# Shaping a minibinder against the gp31 C-terminal domain-containing protein

The target is a minor tail protein gp31 C-terminal domain-containing protein from Bradyrhizobium, possibly just one domain of it.

Target sequence: MAVLNGYLALGNMDAAGVVFTELGASAGGYARQPIALTPVGGGAVRNSAAIQFPAAVLYTWPSFRAYAVFDALTSGIQLMAWDIRTLHSIRASRRHSVGAGAIELKFPRVESNHGTEVVMAGPYAAGPDRIFASLATATMTQAAYDALVTKDPNTLYVIVG

Starting binder, 91 residues: MSIHLLGPAISIKRTKKGKKKARIIFVFYDEDEGKVETFVLTLEDLLNPEKKAEKVIKKGKKSKKKREKAKLKAKLVELAALIADELEEEL

In silico complex, binder last:
């Protein structure tokens, strides 16, 4: 069975929901944890095993509300990041845990006809630890898109015609 | 890290002849360029994902930024391959 191996990281998304900032040195004992994503049908993958972070050392960790998956324990390439919609505060000597199957990346389906290109992250099944990939969409011509004074980084622009 | 995945999708497109074509599309934001980019994988690409990933890595060797983006794309090929059978069912 195919699997994607990575490392789950904790942190926060910026106000636009785009940029992930990982917990830093003030989160004593924090380290990314291995995650294995496996297919579960329905165009989805999930973590196959529970994930337990190290105990917080000395101090409560800075609050976090986002996960990210990296390809390495330190540094490395960020593969994905998302708001988990629940703010966590992990007190000294306590641990953050993620249950098996609690993280799910689902590939939403988009159907289109000849001459139309559609790309969207559709609505995703909600859960506090599930990946929620939802972009606003706007449909327009290339000319209309080019004429936009401000392009929204959280909107998927579907170019037609 | 200046490349941010915004979301994947399975795209089902009907051709003029009525045939279905399925693709996996990844959308990401390139912070340095200030633009949205798509990375598209066809069923043909996913028949040999290792070859596709190798090709993507080869294209991205020119600079640190290009290598980083290529590594991300190669990993996304691996992710897409996990659901390749689902693409066939959509046809």
């Amino acid at each position: 069975m195919a699997v994607l191996n990575g490392y789950l990281a904790l942190g926060n998304m910026d106000a636009a929901g785009v940029v992930f900032t990982e917990l830093g040195a003030s989160a004593g004992g924090y380290a990314r944890q291995p995650i294995a994503l496996t297919p579960v049908g329905g165009g989805a993958v999930r973590n196959s095993a529970a994930i337990q972070f190290p105990a917080a050392v000395l101090y409560t960790w800075p609050s976090f509300r986002a996960y990210a998956v990296f390809d390495a324990l330190t540094s490395g390439i960020q593969l994905m990041a998302w708001d988990i919609r629940t703010l966590h505060s992990i007190r000294a000597s306590r641990r953050h845990s993620v249950g098996a199957g609690a993280i799910e990346l689902k590939f939403p389906r988009v159907e289109s006809n000849h001459g139309t290109e559609v790309v969207m992250a559709g609505p995703y099944a909600a859960g506090p630890d599930r990946i929620f990939a939802s972009l606003a969409t706007a449909t327009m011509t290339q000319a209309a898109y080019d004429a936009l004074v401000t392009k929204d980084p959280n909107t998927l622009y579907v170019i037609v015609g | 890290m200046s490349i941010h995945l915004l979301g994947p999708a399975i795209s089902i497109k009907r051709t003029k002849k009525g045939k279905k074509k399925a693709r996996i599309i990844f959308v990401f934001y390139d912070e340095d360029e200030g633009k949205v980019e798509t990375f598209v994988l066809t069923l043909e690409d996913l028949l040999n994902p290792e070859k596709k990933a190798e090709k993507v890595i080869k294209k991205g060797k020119k600079s640190k930024k290009k290598r980083e983006k290529a590594k991300l794309k190669a990993k996304l090929v691996e992710l897409a391959a996990l659901i390749a059978d689902e693409l066939e069912e959509e046809l």

The site includes the target's strand edge around Val110 and a largely nonpolar surface around Leu4, Leu79 and Phe107. The binder's first strand pairs with that edge, and its third helix lies across that surface. All structures and outcomes here are computed predictions, not laboratory measurements.

Mutations are always in the binder. Each mutant is made from, and compared with, the parent sequence, meaning the best design so far.

## The third helix and its surroundings

Binder Val36 has no steady target contact, and Lys75 rests on target Leu79. Do Val36→Thr and Lys75→Arg make a better or worse binder?

A better one, by prediction, and both mutations enter the parent sequence. Arg75 keeps its packing and hydrogen-bonds to the backbone of target Asn5, while Thr36 makes no steady contact. Arginine's reach plausibly helps, though its effect is not isolated.

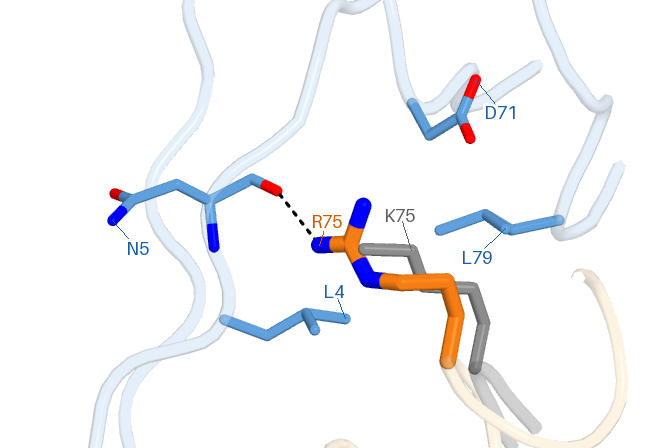
Lys75→Arg near target Asn5 and Leu79, with the old side chain gray, the new one orange and target residues blue. Throughout, dashed lines are the polar contacts of just the one model drawn; the discussion ignores those that don't recur across predictions.

Binder Leu82 nestles against target Ala2, Val3, Pro39 and Val45, and Glu86 hydrogen-bonds to the backbone of target Gly41–Gly43. How does binding shift, if at all, with Leu82→Met and Glu86→Asn?

Predicted binding falls sharply, and the binder cannot be placed with confidence. Methionine may fit less snugly, or the shorter, neutral asparagine may serve the glycine loop poorly.

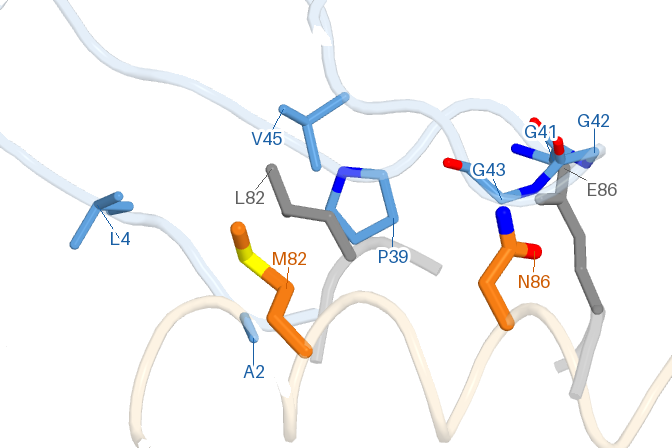
Leu82→Met and Glu86→Asn near target Pro39, Gly41–Gly43 and Val45.

Binder Gly7 grazes target Met120 and Tyr124, while Arg75 bonds to target Asn5. With Gly7→Pro and Arg75→Lys, does the binder hold on any differently?

Yes, its modelled hold is far weaker. Pro7 touches target Phe132, but Lys75 lacks the Asn5 bond. Proline may also distort the first strand, so the loss cannot be assigned to lysine alone.

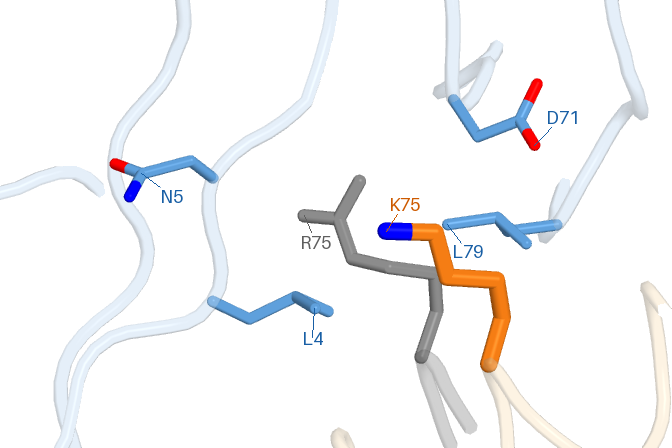
Arg75→Lys near target Asn5 and Leu79.

Binder Glu31 brushes target Val19, and Arg75 contacts target Asn5 and Leu79. What is the likely effect of Glu31→Asp and Arg75→Tyr?

A large predicted loss. Asp31 has no steady contact, and Tyr75 packs against target Leu4, Leu79 and Met80 without bonding to Asn5. Extra nonpolar contact may be a poor substitute for that bond.

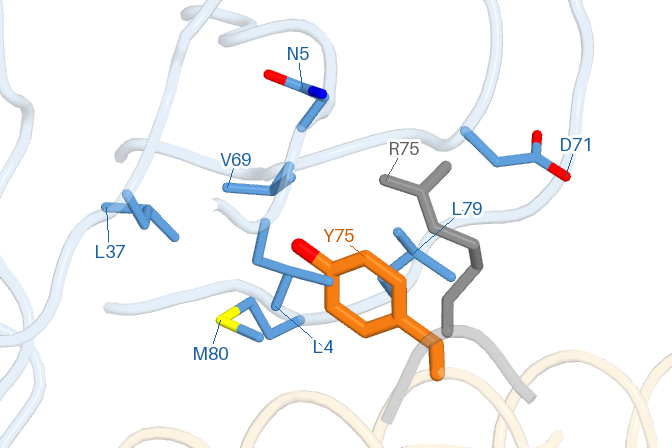
Arg75→Tyr among target Leu4, Asn5, Leu79 and Met80.

Binder Glu78 leans on target Leu4, and Glu86 engages the target's glycine loop. Is the binder better or worse with Glu78→Val and Glu86→Asp?

Worse, by prediction. Val78 still meets Leu4, but Asp86 keeps its hydrogen bonding only with Gly43. Aspartate may be too short to span the loop, and valine is generally less suited to helices.

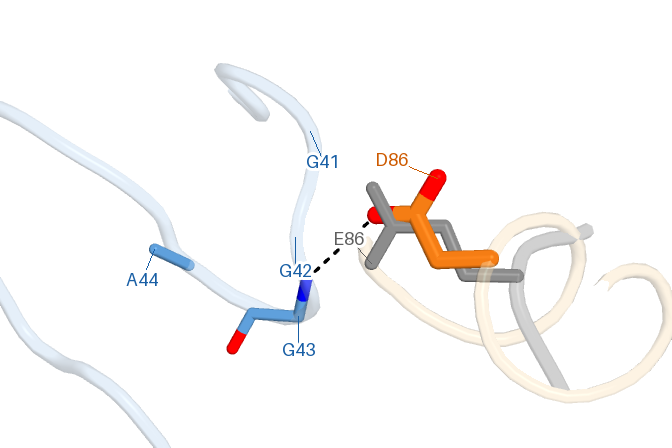
Glu86→Asp beside target Gly41, Gly42 and Gly43.

## The first strand and the nonpolar surface

Binder His4 touches target Val18 and Val19. Binder Leu6 packs against target Gly122 and Pro123 and pairs its backbone with Tyr124. Which way, if any, does binding move with His4→Tyr and Leu6→Ala?

Predicted binding moves down. Tyr4 retains only Val18, and Ala6 only Pro123. The smaller alanine probably supports this loop less well, though tyrosine may share responsibility.

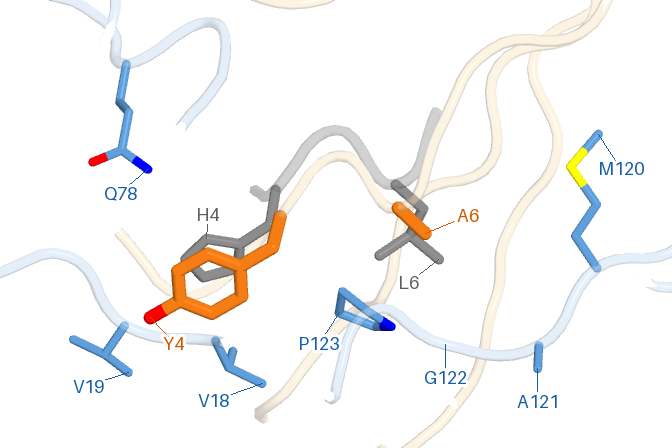
His4→Tyr and Leu6→Ala near target Val18, Val19, Gly122 and Pro123.

Binder Arg14 pairs its backbone with target Ser112 and His114, and binder Leu79 sits on target Leu4, Leu105 and Phe107. Do Arg14→Asn and Leu79→Phe change the binder's hold?

Yes, the modelled hold weakens. Yet Asn14 adds bonds to target Ser112 and Asn113, and Phe79 also reaches target Val45 and Met80. Binder Phe26 loses target Phe107, suggesting that the larger ring disturbs neighboring packing.

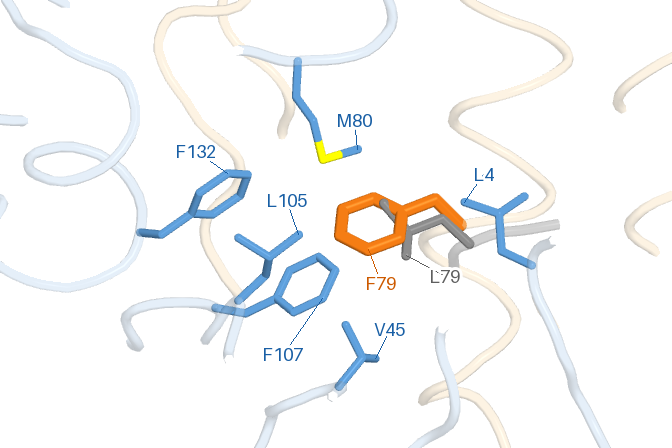
Leu79→Phe among target Leu4, Val45, Met80, Leu105 and Phe107.

Binder Lys71 lies against target Ile77, and Ile83 against target Gly43 and Phe107. What should we expect from Lys71→Arg and Ile83→Leu?

A predicted gain, and both join the parent sequence. The old partners remain, and Arg71 adds a salt bridge to target Asp71. That charge pairing is a plausible cause, although leucine's preference for helices could contribute.

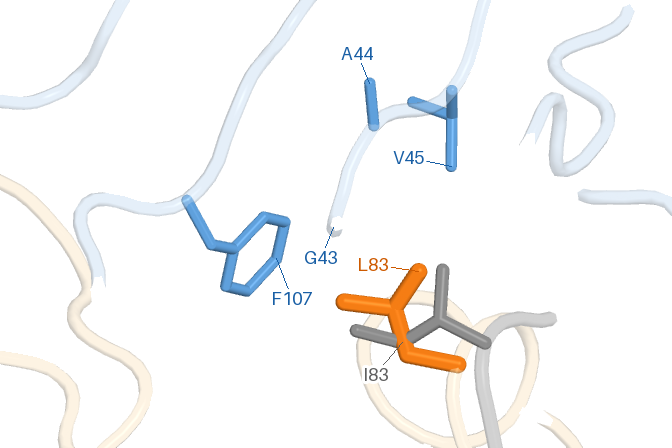
Ile83→Leu beside target Gly43 and Phe107.

Binder Pro8 touches target Phe107, while Thr38 has no steady partner. Do Pro8→Phe and Thr38→Leu yield a better or worse binder?

A better one in the prediction, so both are carried forward. Phe8 packs against target Lys106, Phe107 and Phe132, and Leu38 skims target Val118. The ring appears well suited to its aromatic neighbors, but either mutation could help.

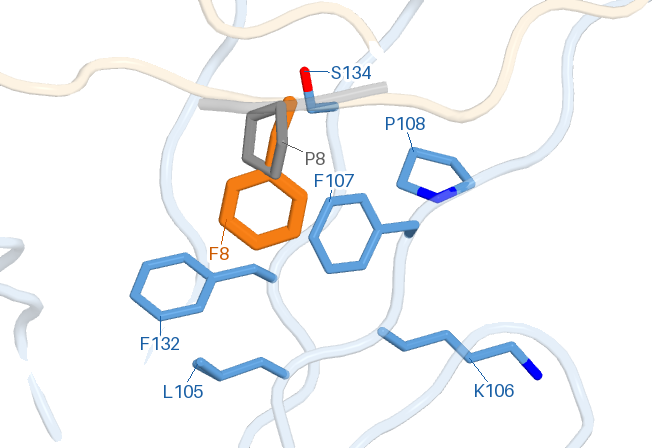
Pro8→Phe among target Lys106, Phe107 and Phe132.

Binder Ile10 and Ile24 both press on target Phe107, and Ile10 pairs its backbone with target Pro108 and Val110. Does binding shift with Ile10→Phe and Ile24→Met?

It is predicted to decline. The backbone pairing and the contact at position 24 survive, but Phe10 packs on target Arg109 instead of Phe107. Compact, branched side chains may fit around Phe107 better.

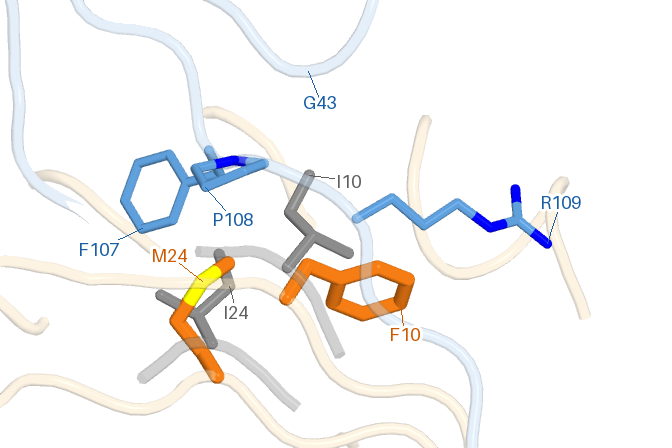
Ile10→Phe and Ile24→Met near target Phe107, Pro108 and Arg109.

Binder Leu79 contacts target Leu4, Leu105 and Phe107, and Glu90 forms a salt bridge with target Arg109. Is the hold any different with Leu79→Ile and Glu90→Ile?

Yes, it is predicted to be far weaker, with no reliable bound arrangement. Isoleucine cannot form the salt bridge, and its branching near the backbone may suit position 79 poorly.

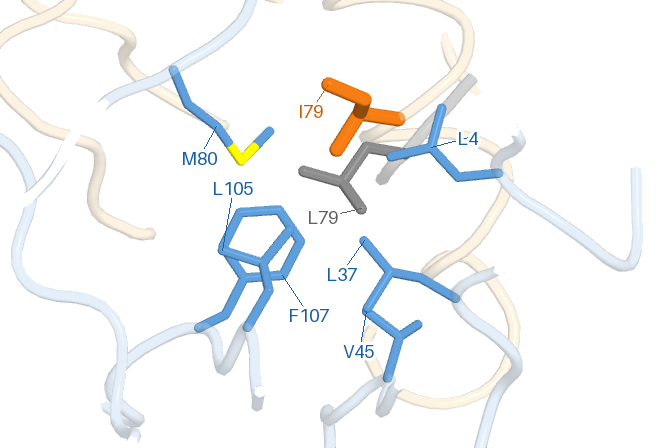
Leu79→Ile near target Leu4, Leu105 and Phe107.

## The sheet and its flanks

Binder Thr36 has no steady target contact, and Leu38 only skims target Val118. What is the likely result of Thr36→Pro and Leu38→Thr?

A loss in predicted binding. Neither new residue has a steady partner, and binder Phe8 loses target Phe132. Proline may disrupt the third strand, shifting the interface indirectly.

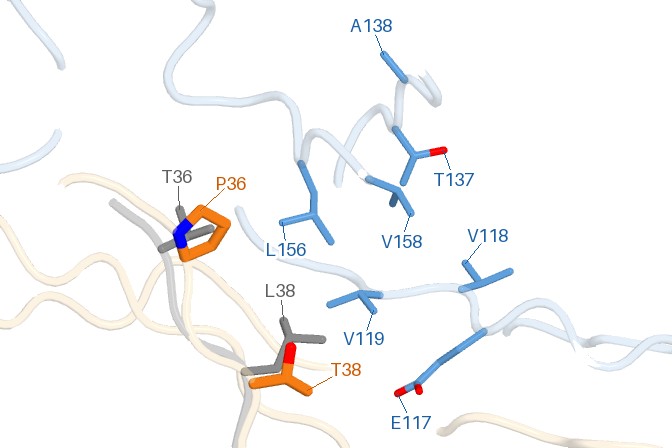
Thr36→Pro and Leu38→Thr near target Val118 and Val119.

Binder Ile12 packs on target Arg109 and Glu111 and pairs its backbone with Val110 and Ser112. Binder Glu31 brushes target Val19. Do Ile12→Leu and Glu31→Gln improve or worsen the binder?

Neither: predicted binding is comparable, and the parent sequence stays. Leu12 loses Arg109 but keeps Glu111 and the backbone pairing, which probably matters more. Gln31 remains peripheral.

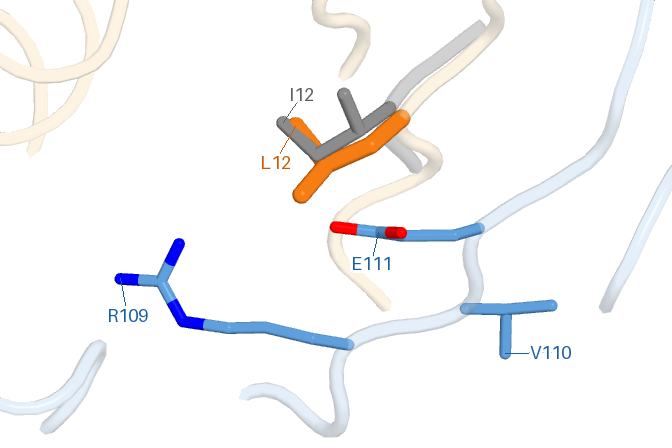
Ile12→Leu beside target Arg109, Val110 and Glu111.

Binder Lys35 has no steady partner, while Leu82 meets target Ala2, Val3, Pro39 and Val45. How does binding respond to Lys35→Met and Leu82→Val?

The prediction drops steeply. Met35 still lacks a steady partner, and Val82 loses Val3 and Val45. Valine probably underfills this hollow. Since the Met82 mutant also fared badly, shape may matter as well as size.

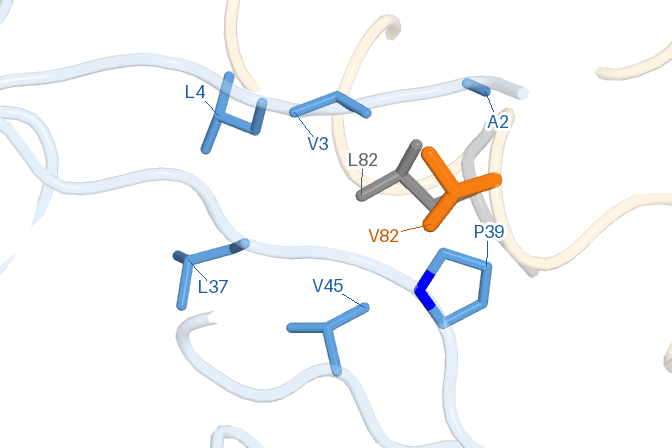
Leu82→Val among target Ala2, Val3, Pro39 and Val45.

Binder Ser11 lightly touches target Val110 and Ser112, and Lys13 grazes target Ser112, Asn113, Gly115 and Thr116. Do Ser11→Glu and Lys13→Gln alter the hold?

Not really: the modelled hold is about the same, and neither is kept. Glu11 hydrogen-bonds to target Ser112 and packs on Val118, while Gln13 remains marginal. The added contacts do not explain the unchanged outcome.

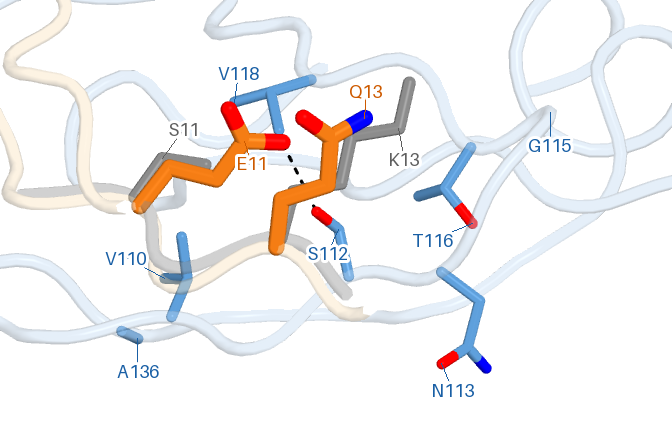
Ser11→Glu and Lys13→Gln near target Ser112, Asn113 and Val118.

## The whole interface

The best design carries Pro8→Phe, Val36→Thr, Thr38→Leu, Lys71→Arg, Lys75→Arg and Ile83→Leu. It is predicted to bind far better than the starting binder, with a confidently modelled interface.

Final sequence: MSIHLLGFAISIKRTKKGKKKARIIFVFYDEDEGKTELFVLTLEDLLNPEKKAEKVIKKGKKSKKKREKARLKARLVELAALLADELEEEL

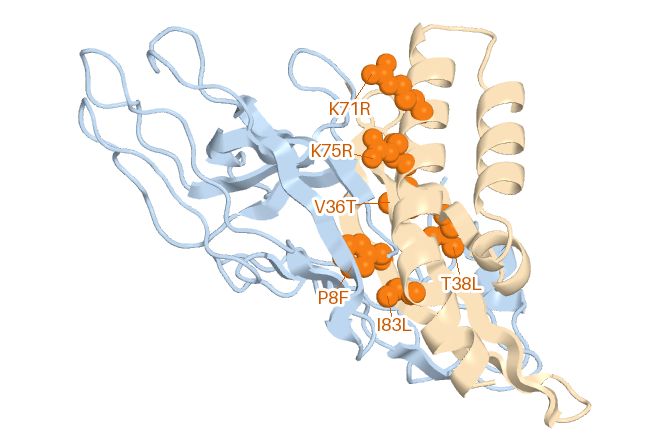
The final complex, with the target pale blue, the binder pale orange and side chains that differ from the start as orange spheres.

Because the mutations come in pairs, individual preferences are inferences. The predictions favor a binder strand whose backbone at positions 10, 12 and 14 pairs with the target between Pro108 and His114. Around target Phe107, they favor an aromatic ring at binder position 8 and isoleucines at 10 and 24, with Leu6 supporting the Gly122–Pro123 loop nearby.

On the helix, they favor leucines at 79, 82 and 83 for the nonpolar surface, flanked by long charged side chains. Arg71 reaches target Asp71, Arg75 the Asn5 backbone, Glu86 the glycine loop and Glu90 target Arg109.

The tested changes at binder positions 11, 12 and 13 appear tolerated. The predictions argue against prolines at 7 and 36, shorter side chains at 6 and 86, replacing Arg75, and changing the size or branching of Leu79 and Leu82, even when a substitute makes more contacts.